User: A histidine on a loop, beside a proline and a phenylalanine, marks this site on a Rhodococcus Clp protease N-terminal domain-containing protein. How does a 63-residue minibinder fare there?

Target: MQRPHPMGATVFERFTDQARRTVVLASETARAHHHDYLGTEHILLGLIREDDGAAARALESFDVSEAVIDSRLTTGYGEPARSGHIPFNRHARRILEQSLREPSLLGHERIGTEQILLALVDDRESTGARLLGEVLPVDFDQLRQHILREGTSKGYPQSWGWSRHTSPTSG

Starting binder: MPKLTERRMEAYSMFLFFRLENPSLTDNLSPEDFEALIEIMEELVDQGASPEEYYAELERFFA

Predicted starting complex, target first:
């Protein structure tokens, strides 16, 4: 039988390299904080630490840095997490699954870090969304509009299509 | 960036997405078993394995 589910395999391929790295960086962040779960606060830090991702650039434009968020995370009491898996909590699973179900939100073929960030801010009750809201100088609607504007302008022929059409020959 | 990192990043990310779909399978995964699995998956990365081959290995490991 043909398994469209490859499901995990197919799902994996739908994420950009930056989005995939975000999840690994989140797991390492949870380990560094001695947490036995991987939550949206760790994903938020992974998004910031993935410098090549659109989410990091959006957060940087609003002065949200790794240091600002990391200083707000507690460190667990107990032994540091050993090498190994750290399970997702419910909120982290939800935002990753939600980003998969919103494929046309920005018209992008693959799910990038910005789509994970959009899903994160939609999960307002999660720790990551709460921490981001404490430091973000604008509300989540403005952040969303910024992300959508950047994605939309890249997708619309007006700005980037025009640049390609003018072809940089002398003009 | 290559370090740890391209191959281990890919192996780890594949495992993490597998766990996203199979949260209960990892309740008893020891750190030793995790390390062994990641090393196997890193070898698959070095061999140019497809994501489908990764998932097949993960399913077999947890079968």
């Amino acid at each position: 039988m043909q398994r469209p589910h490859p499901m995990g395999a197919t799902v994996f391929e739908r994420f950009t390299d930056q989005a995939r790295r975000t999840v690994v960086l989140a797991s390492e962040t949870a380990r560094a904080h001695h947490h036995d779960y991987l939550g949206t606060e760790h994903i938020l830090l992974g998004l910031i630490r993935e410098d090549d991702g659109a989410a990091a650039r959006a957060l940087e434009s609003f002065d949200v840095s790794e240091a600002v968020i990391d200083s707000r995370l507690t460190t667990g009491y107990g032994e540091p997490a050993r090498s190994g898996h750290i399970p997702f909590n419910r909120h982290a699973r939800r935002i990753l699954e939600q980003s998969l179900r919103e494929p046309s939100l920005l018209g992008h073929e693959r799910i990038g870090t910005e789509q994970i960030l959009l899903a994160l801010v939609d999960d307002r009750e999660s720790t990551g969304a709460r921490l981001l809201g404490e430091v973000l100088p604008v509300d989540f609607d403005q952040l969303r509009q910024h992300i959508l504007r950047e994605g939309t302008s890249k997708g619309y022929p007006q700005s980037w299509g025009w640049s390609r059409h003018t072809s940089p020959t002398s003009g | 960036m290559p370090k740890l990192t391209e191959r281990r990043m890919e192996a780890y990310s594949m495992f993490l997405f597998f766990r996203l779909e199979n949260p209960s399978l990892t309740d008893n995964l020891s750190p030793e078993d995790f390390e062994a699995l990641i090393e196997i998956m890193e070898e698959l990365v070095d061999q140019g394995a497809s994501p489908e081959e990764y998932y097949a290995e993960l399913e077999r490991f947890f079968a």

Model: All structures and binding outcomes here are computed, not measured. Each variant is built on and compared with the incumbent, the best design so far. Edited residues are the binder's; their contacts are the target's.

User: Take M9T+Y55L. M9 in helix 1 lies against R21 and V24, and Y55 in helix 4 against G8 and A9.

Model: It comes out behind in the prediction, with no reliable placement on the target. Both side chains shrink, perhaps weakening two patches at once.

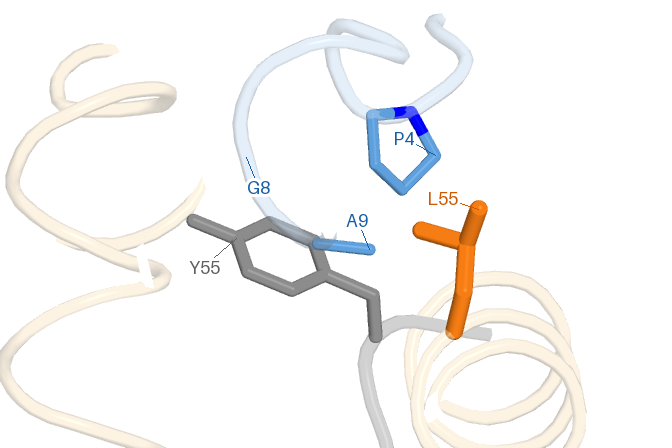
Y55→L near target P4, G8 and A9, with the old side chain gray, the new orange and the target blue. Here and below, any dashes link polar atoms that lie close in one sampled model; the text follows the consensus of the predictions, so the two can differ.

User: What about E6P+E10Y+Y12M in helix 1? The glutamates have no lasting contacts; Y12 touches V24.

Model: This comes out ahead and becomes the incumbent. P6 stays uninvolved, Y10 reaches target F12, and M12 keeps V24, which binder L4 now also touches. Added nonpolar contact may help, but no single edit can take the credit.

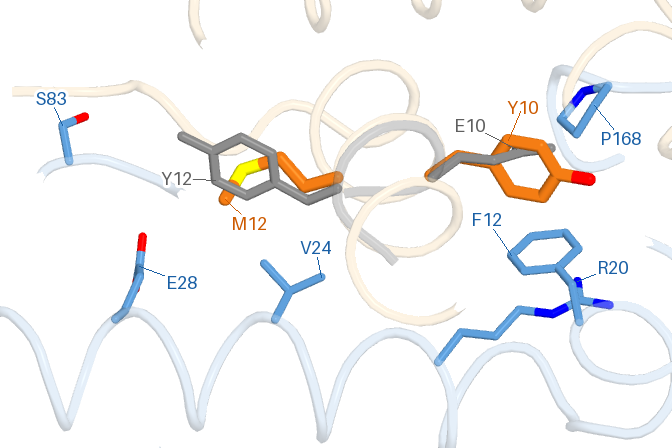
Y12→M and E10→Y with target F12, R20, V24 and E28.

User: And L20→N? That helix 1 leucine nestles against F88, R93 and L96.

Model: The prediction puts it far behind, without a dependable pose. A polar amide probably suits this largely greasy patch poorly.

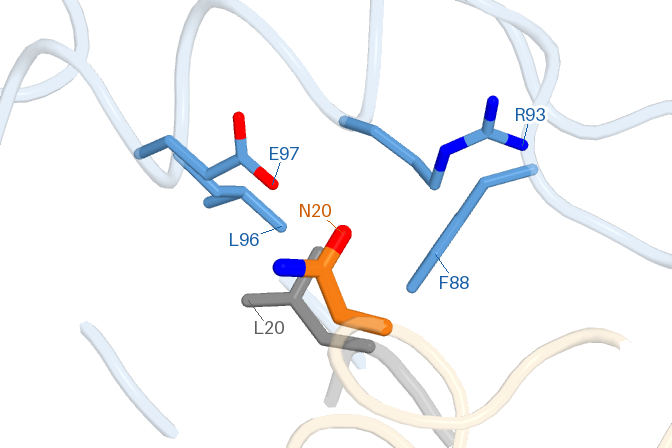
L20→N with target F88, R93, L96 and E97.

User: How about M14P+P51A? M14 in helix 1 touches F12, and P51 in helix 4 touches E13.

Model: The pair comes out ahead, and both edits carry forward. P14 keeps F12, while A51 meets A9, F12 and E13, possibly because alanine lets its helix settle closer. Binder Y10 trades F12 for a hydrogen bond to D17.

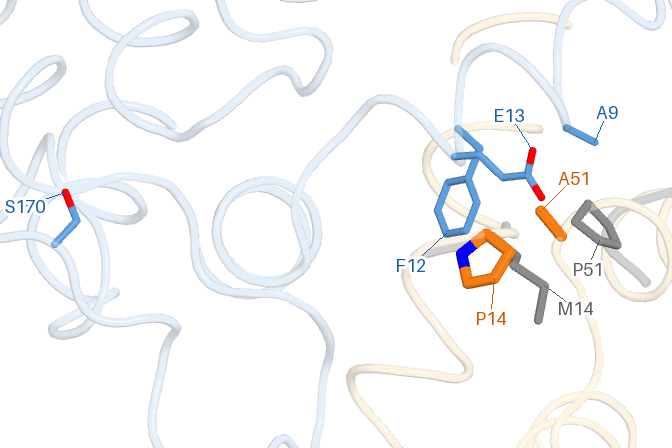
P51→A and M14→P with target A9, F12 and E13.

User: Binder M12 rests on V24. What does M12→H do?

Model: It falls behind. Histidine still touches V24, but the pose shifts and binder M9 loses V24 and L25, despite a new salt bridge from binder R8 to E28. The valine seems to prefer a less polar neighbor.

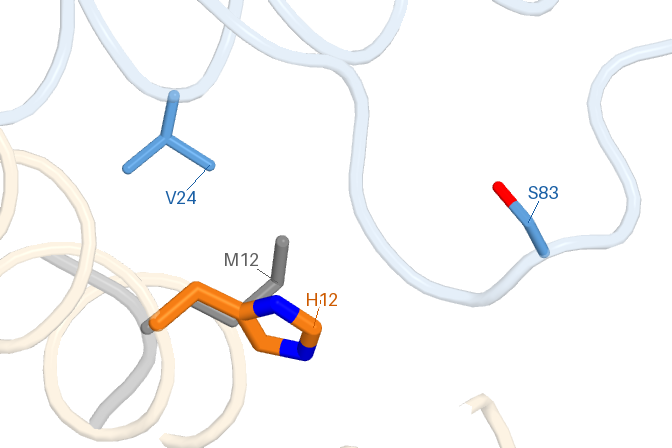
M12→H with target V24 and S83.

User: Binder F15, in helix 1, only grazes G84. What of F15→L?

Model: Leucine comes out behind. It has no lasting contact, and binder Y10 and R19 lose hydrogen bonds to D17 and G84. The ring may support the surrounding arrangement.

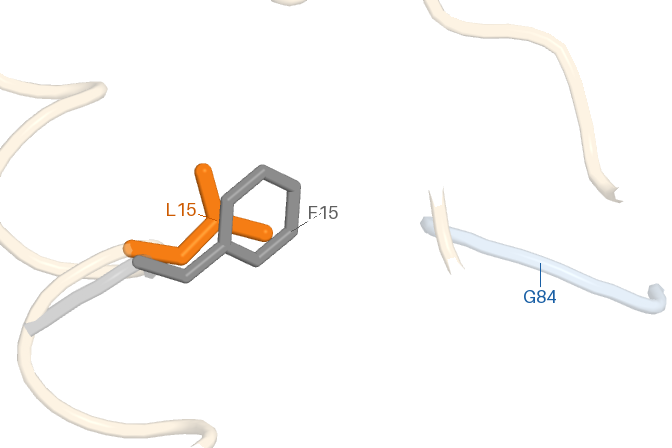
F15→L beside target G84.

User: And F17→M? This helix 1 ring sits among target F12, F15, R20 and V23.

Model: That lands far behind in the prediction. Methionine keeps three partners and swaps R20 for V11, and the same two hydrogen bonds disappear. A flexible chain probably fills this aromatic pocket less well than a flat ring.

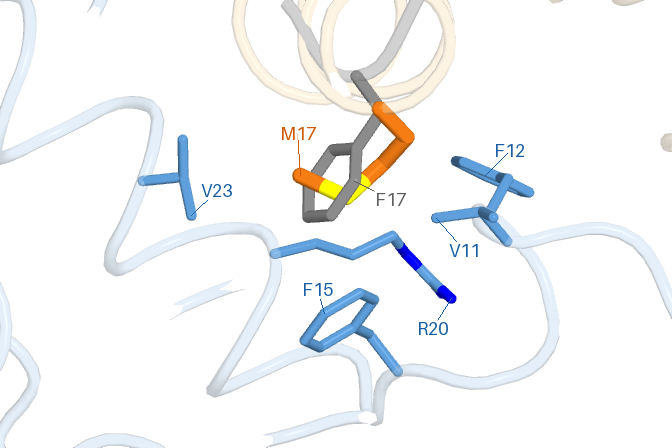
F17→M with target V11, F12, F15, R20 and V23.

User: Consider L20M+L29R. L20 touches F88, R93 and L96; L29, in a loop, hydrogen-bonds to H85 through its backbone.

Model: The incumbent stays ahead. M20 loses R93, and R29 only brushes H85. Either loosened contact could be responsible.

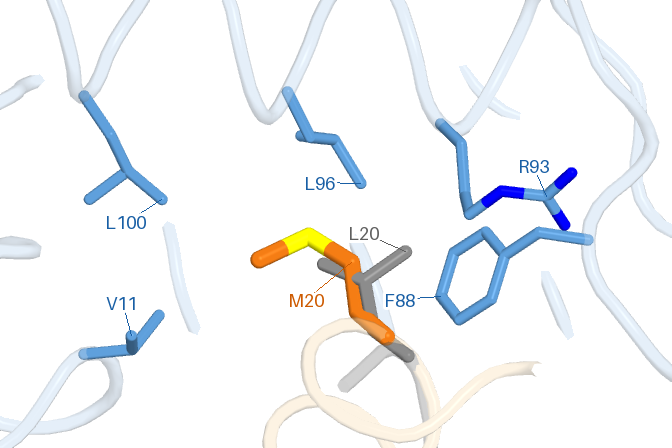
L20→M with target F88, R93 and L96.

User: What about L4Y+F17P? L4, in a loop, touches V24 and E28; F17 occupies its pocket.

Model: The variant comes out far behind. Y4 keeps both partners, but P17 reaches only V11 and F12, and the pose moves. Losing the ring is the likelier cause, given the methionine result, and proline may also distort the helix.

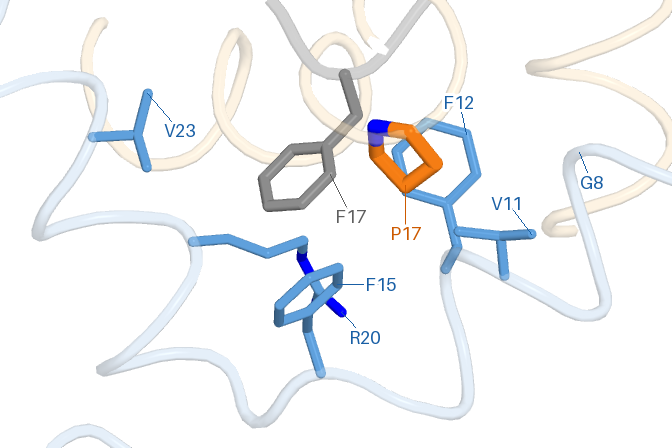
F17→P with target V11, F12, F15, R20 and V23.

User: And F15M+E59D? Binder F15 skims G84; E59 in helix 4 has no stable partner.

Model: This finishes far behind, although M15 meets H85 and D59 forms a salt bridge with R3. The hydrogen bonds to D17 and G84 vanish, as with leucine at 15, so removing that ring may contribute.

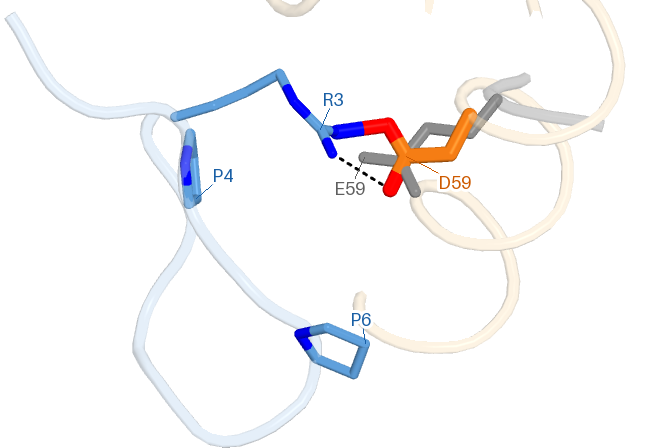
E59→D with target R3, P4 and P6.

User: How does S13L+L16I fare? In helix 1, S13 touches R20, and L16 covers V23 and V24.

Model: It comes out far behind, with no trustworthy pose. Added bulk at 13 or branching near the backbone at 16 could crowd the target helix.

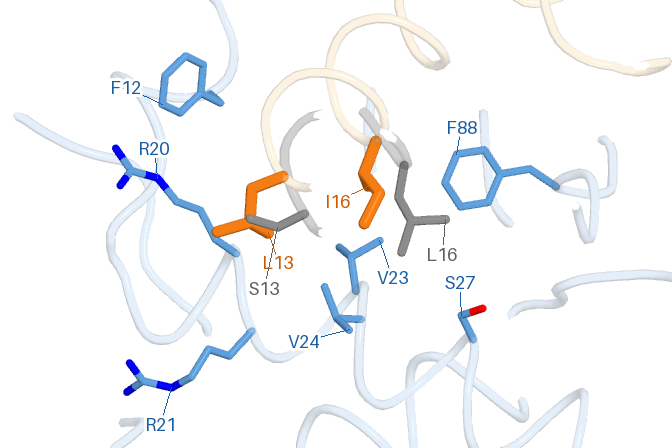
L16→I and S13→L with target R20, V23 and V24.

User: Take L29Q+P31R+A51V. L29's backbone bonds to H85, P31 in helix 3 touches R82, and A51 meets A9, F12 and E13.

Model: The prediction leaves it far behind and finds no convincing placement. Arginine near R82 might be repelled, or valine might be too bulky; the effects cannot be separated.

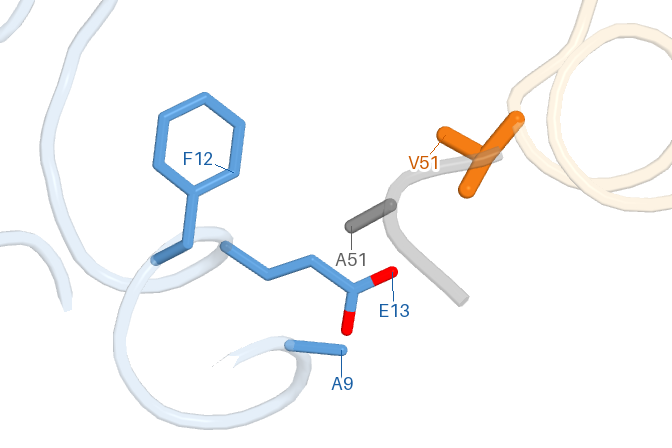
A51→V with target A9, F12 and E13, the variant overlaid on the earlier design's pose.

User: What about L29I+E59R? L29 has that backbone bond, and E59 still lacks a partner.

Model: Together they come out ahead, giving a new incumbent. The pose shifts: I29 and binder F15 lie against H85, binder R19 gains P87 and F88, and R59 has no lasting contact. Better packing along this loop may outweigh losing the hydrogen bonds to D17 and G84, which are evidently dispensable.

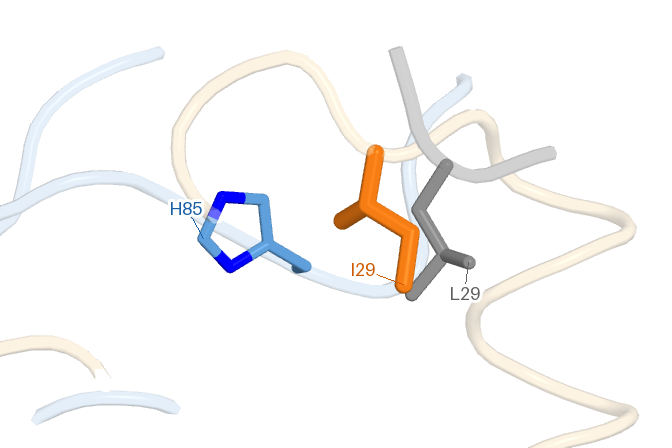
L29→I beside target H85.

User: And P14I+L20M+Y55F? P14 touches F12. L20 holds its usual patch, with a backbone hydrogen bond to R93. Y55 touches T10 and F12, bonding to F12's backbone.

Model: This trails far behind. I14 and M20 keep their packing partners, and F55 meets G8, A9 and F12, but both hydrogen bonds go. Their loss may matter, including the one made by the tyrosine hydroxyl.

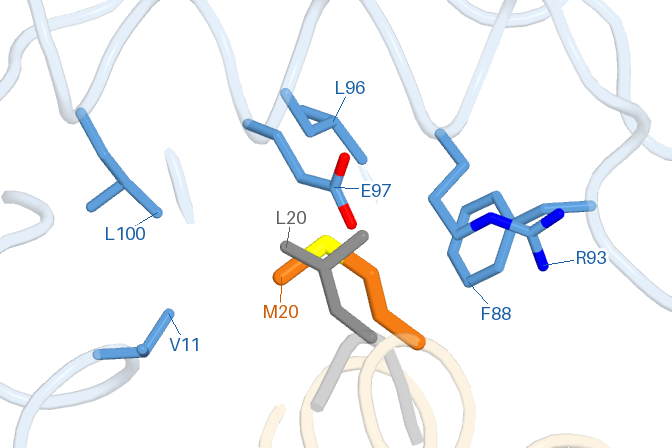
L20→M with target F88, R93, L96 and E97.

User: What does M9F+P14Y do? M9 spans R21, V24 and L25; P14 touches F12.

Model: It comes out far behind. Both rings keep those partners, but the pose shifts, binder L4 loses V24, and binder E52 nears the like-charged E13. The extra bulk may push the binder out of register.

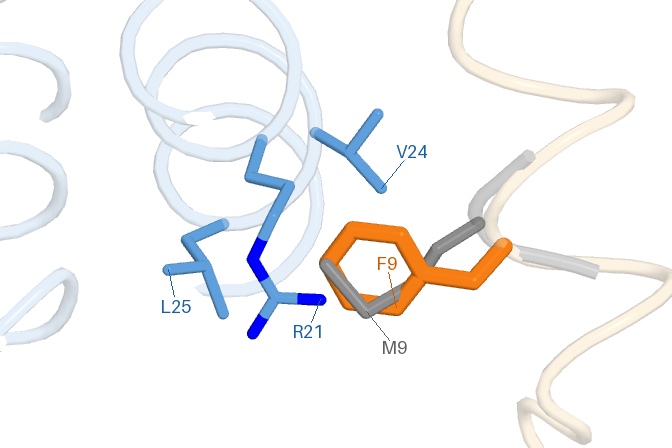
M9→F with target R21, V24 and L25.

User: And R19→A? This helix 1 arginine touches H85, P87 and F88, and hydrogen-bonds to H85 and I86's backbone.

Model: Alanine comes out far ahead in the prediction and becomes the incumbent. It barely reaches H85 and F88, and binder T26, D27 and I29 lose contacts with H85. The contacts don't explain the gain; perhaps confining a long, charged side chain is costly.

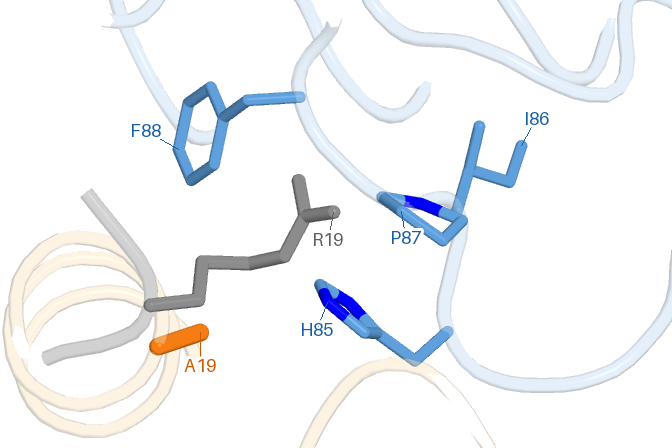
R19→A with target H85, I86, P87 and F88.

User: Which design is best overall?

Model: That one, carrying E6P+E10Y+Y12M+M14P+R19A+L29I+P51A+E59R. It is predicted to be far ahead of the start, with a confidently modelled interface.

Final binder: MPKLTPRRMYAMSPFLFFALENPSLTDNISPEDFEALIEIMEELVDQGASAEEYYAELRRFFA

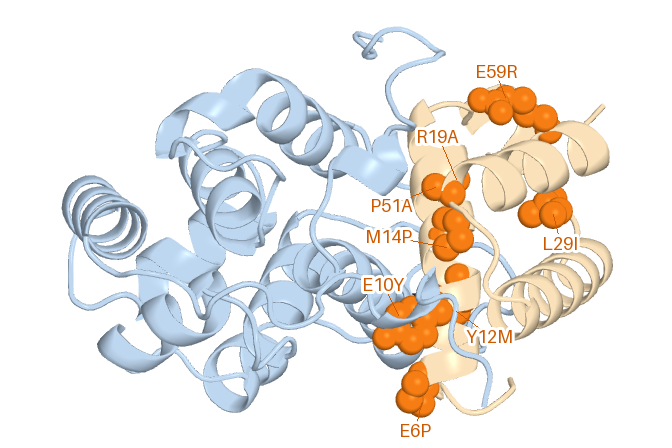
The final complex, target pale blue and binder pale orange, with changed side chains as orange spheres.

User: So what does this target want?

Model: The predictions favor a largely nonpolar helix 1. Single edits support an aromatic F17 among target F12, F15, R20 and V23, leucine at 20 against F88, R93 and L96, phenylalanine at 15 by the H85 loop, methionine over histidine at 12, and alanine over arginine at 19.

Less certainly, since these were edited only in combination, they favor M9 and L16 around target V24, a small S13 by R20, compact P14 and A51 with Y55 around target F12, and I29 near H85. They disfavor polar replacements on the greasy patches, removing the rings at 15 and 17, and probably extra bulk at 9, 13, 14 and 51. A new salt bridge or hydrogen bond does not by itself signal stronger predicted binding.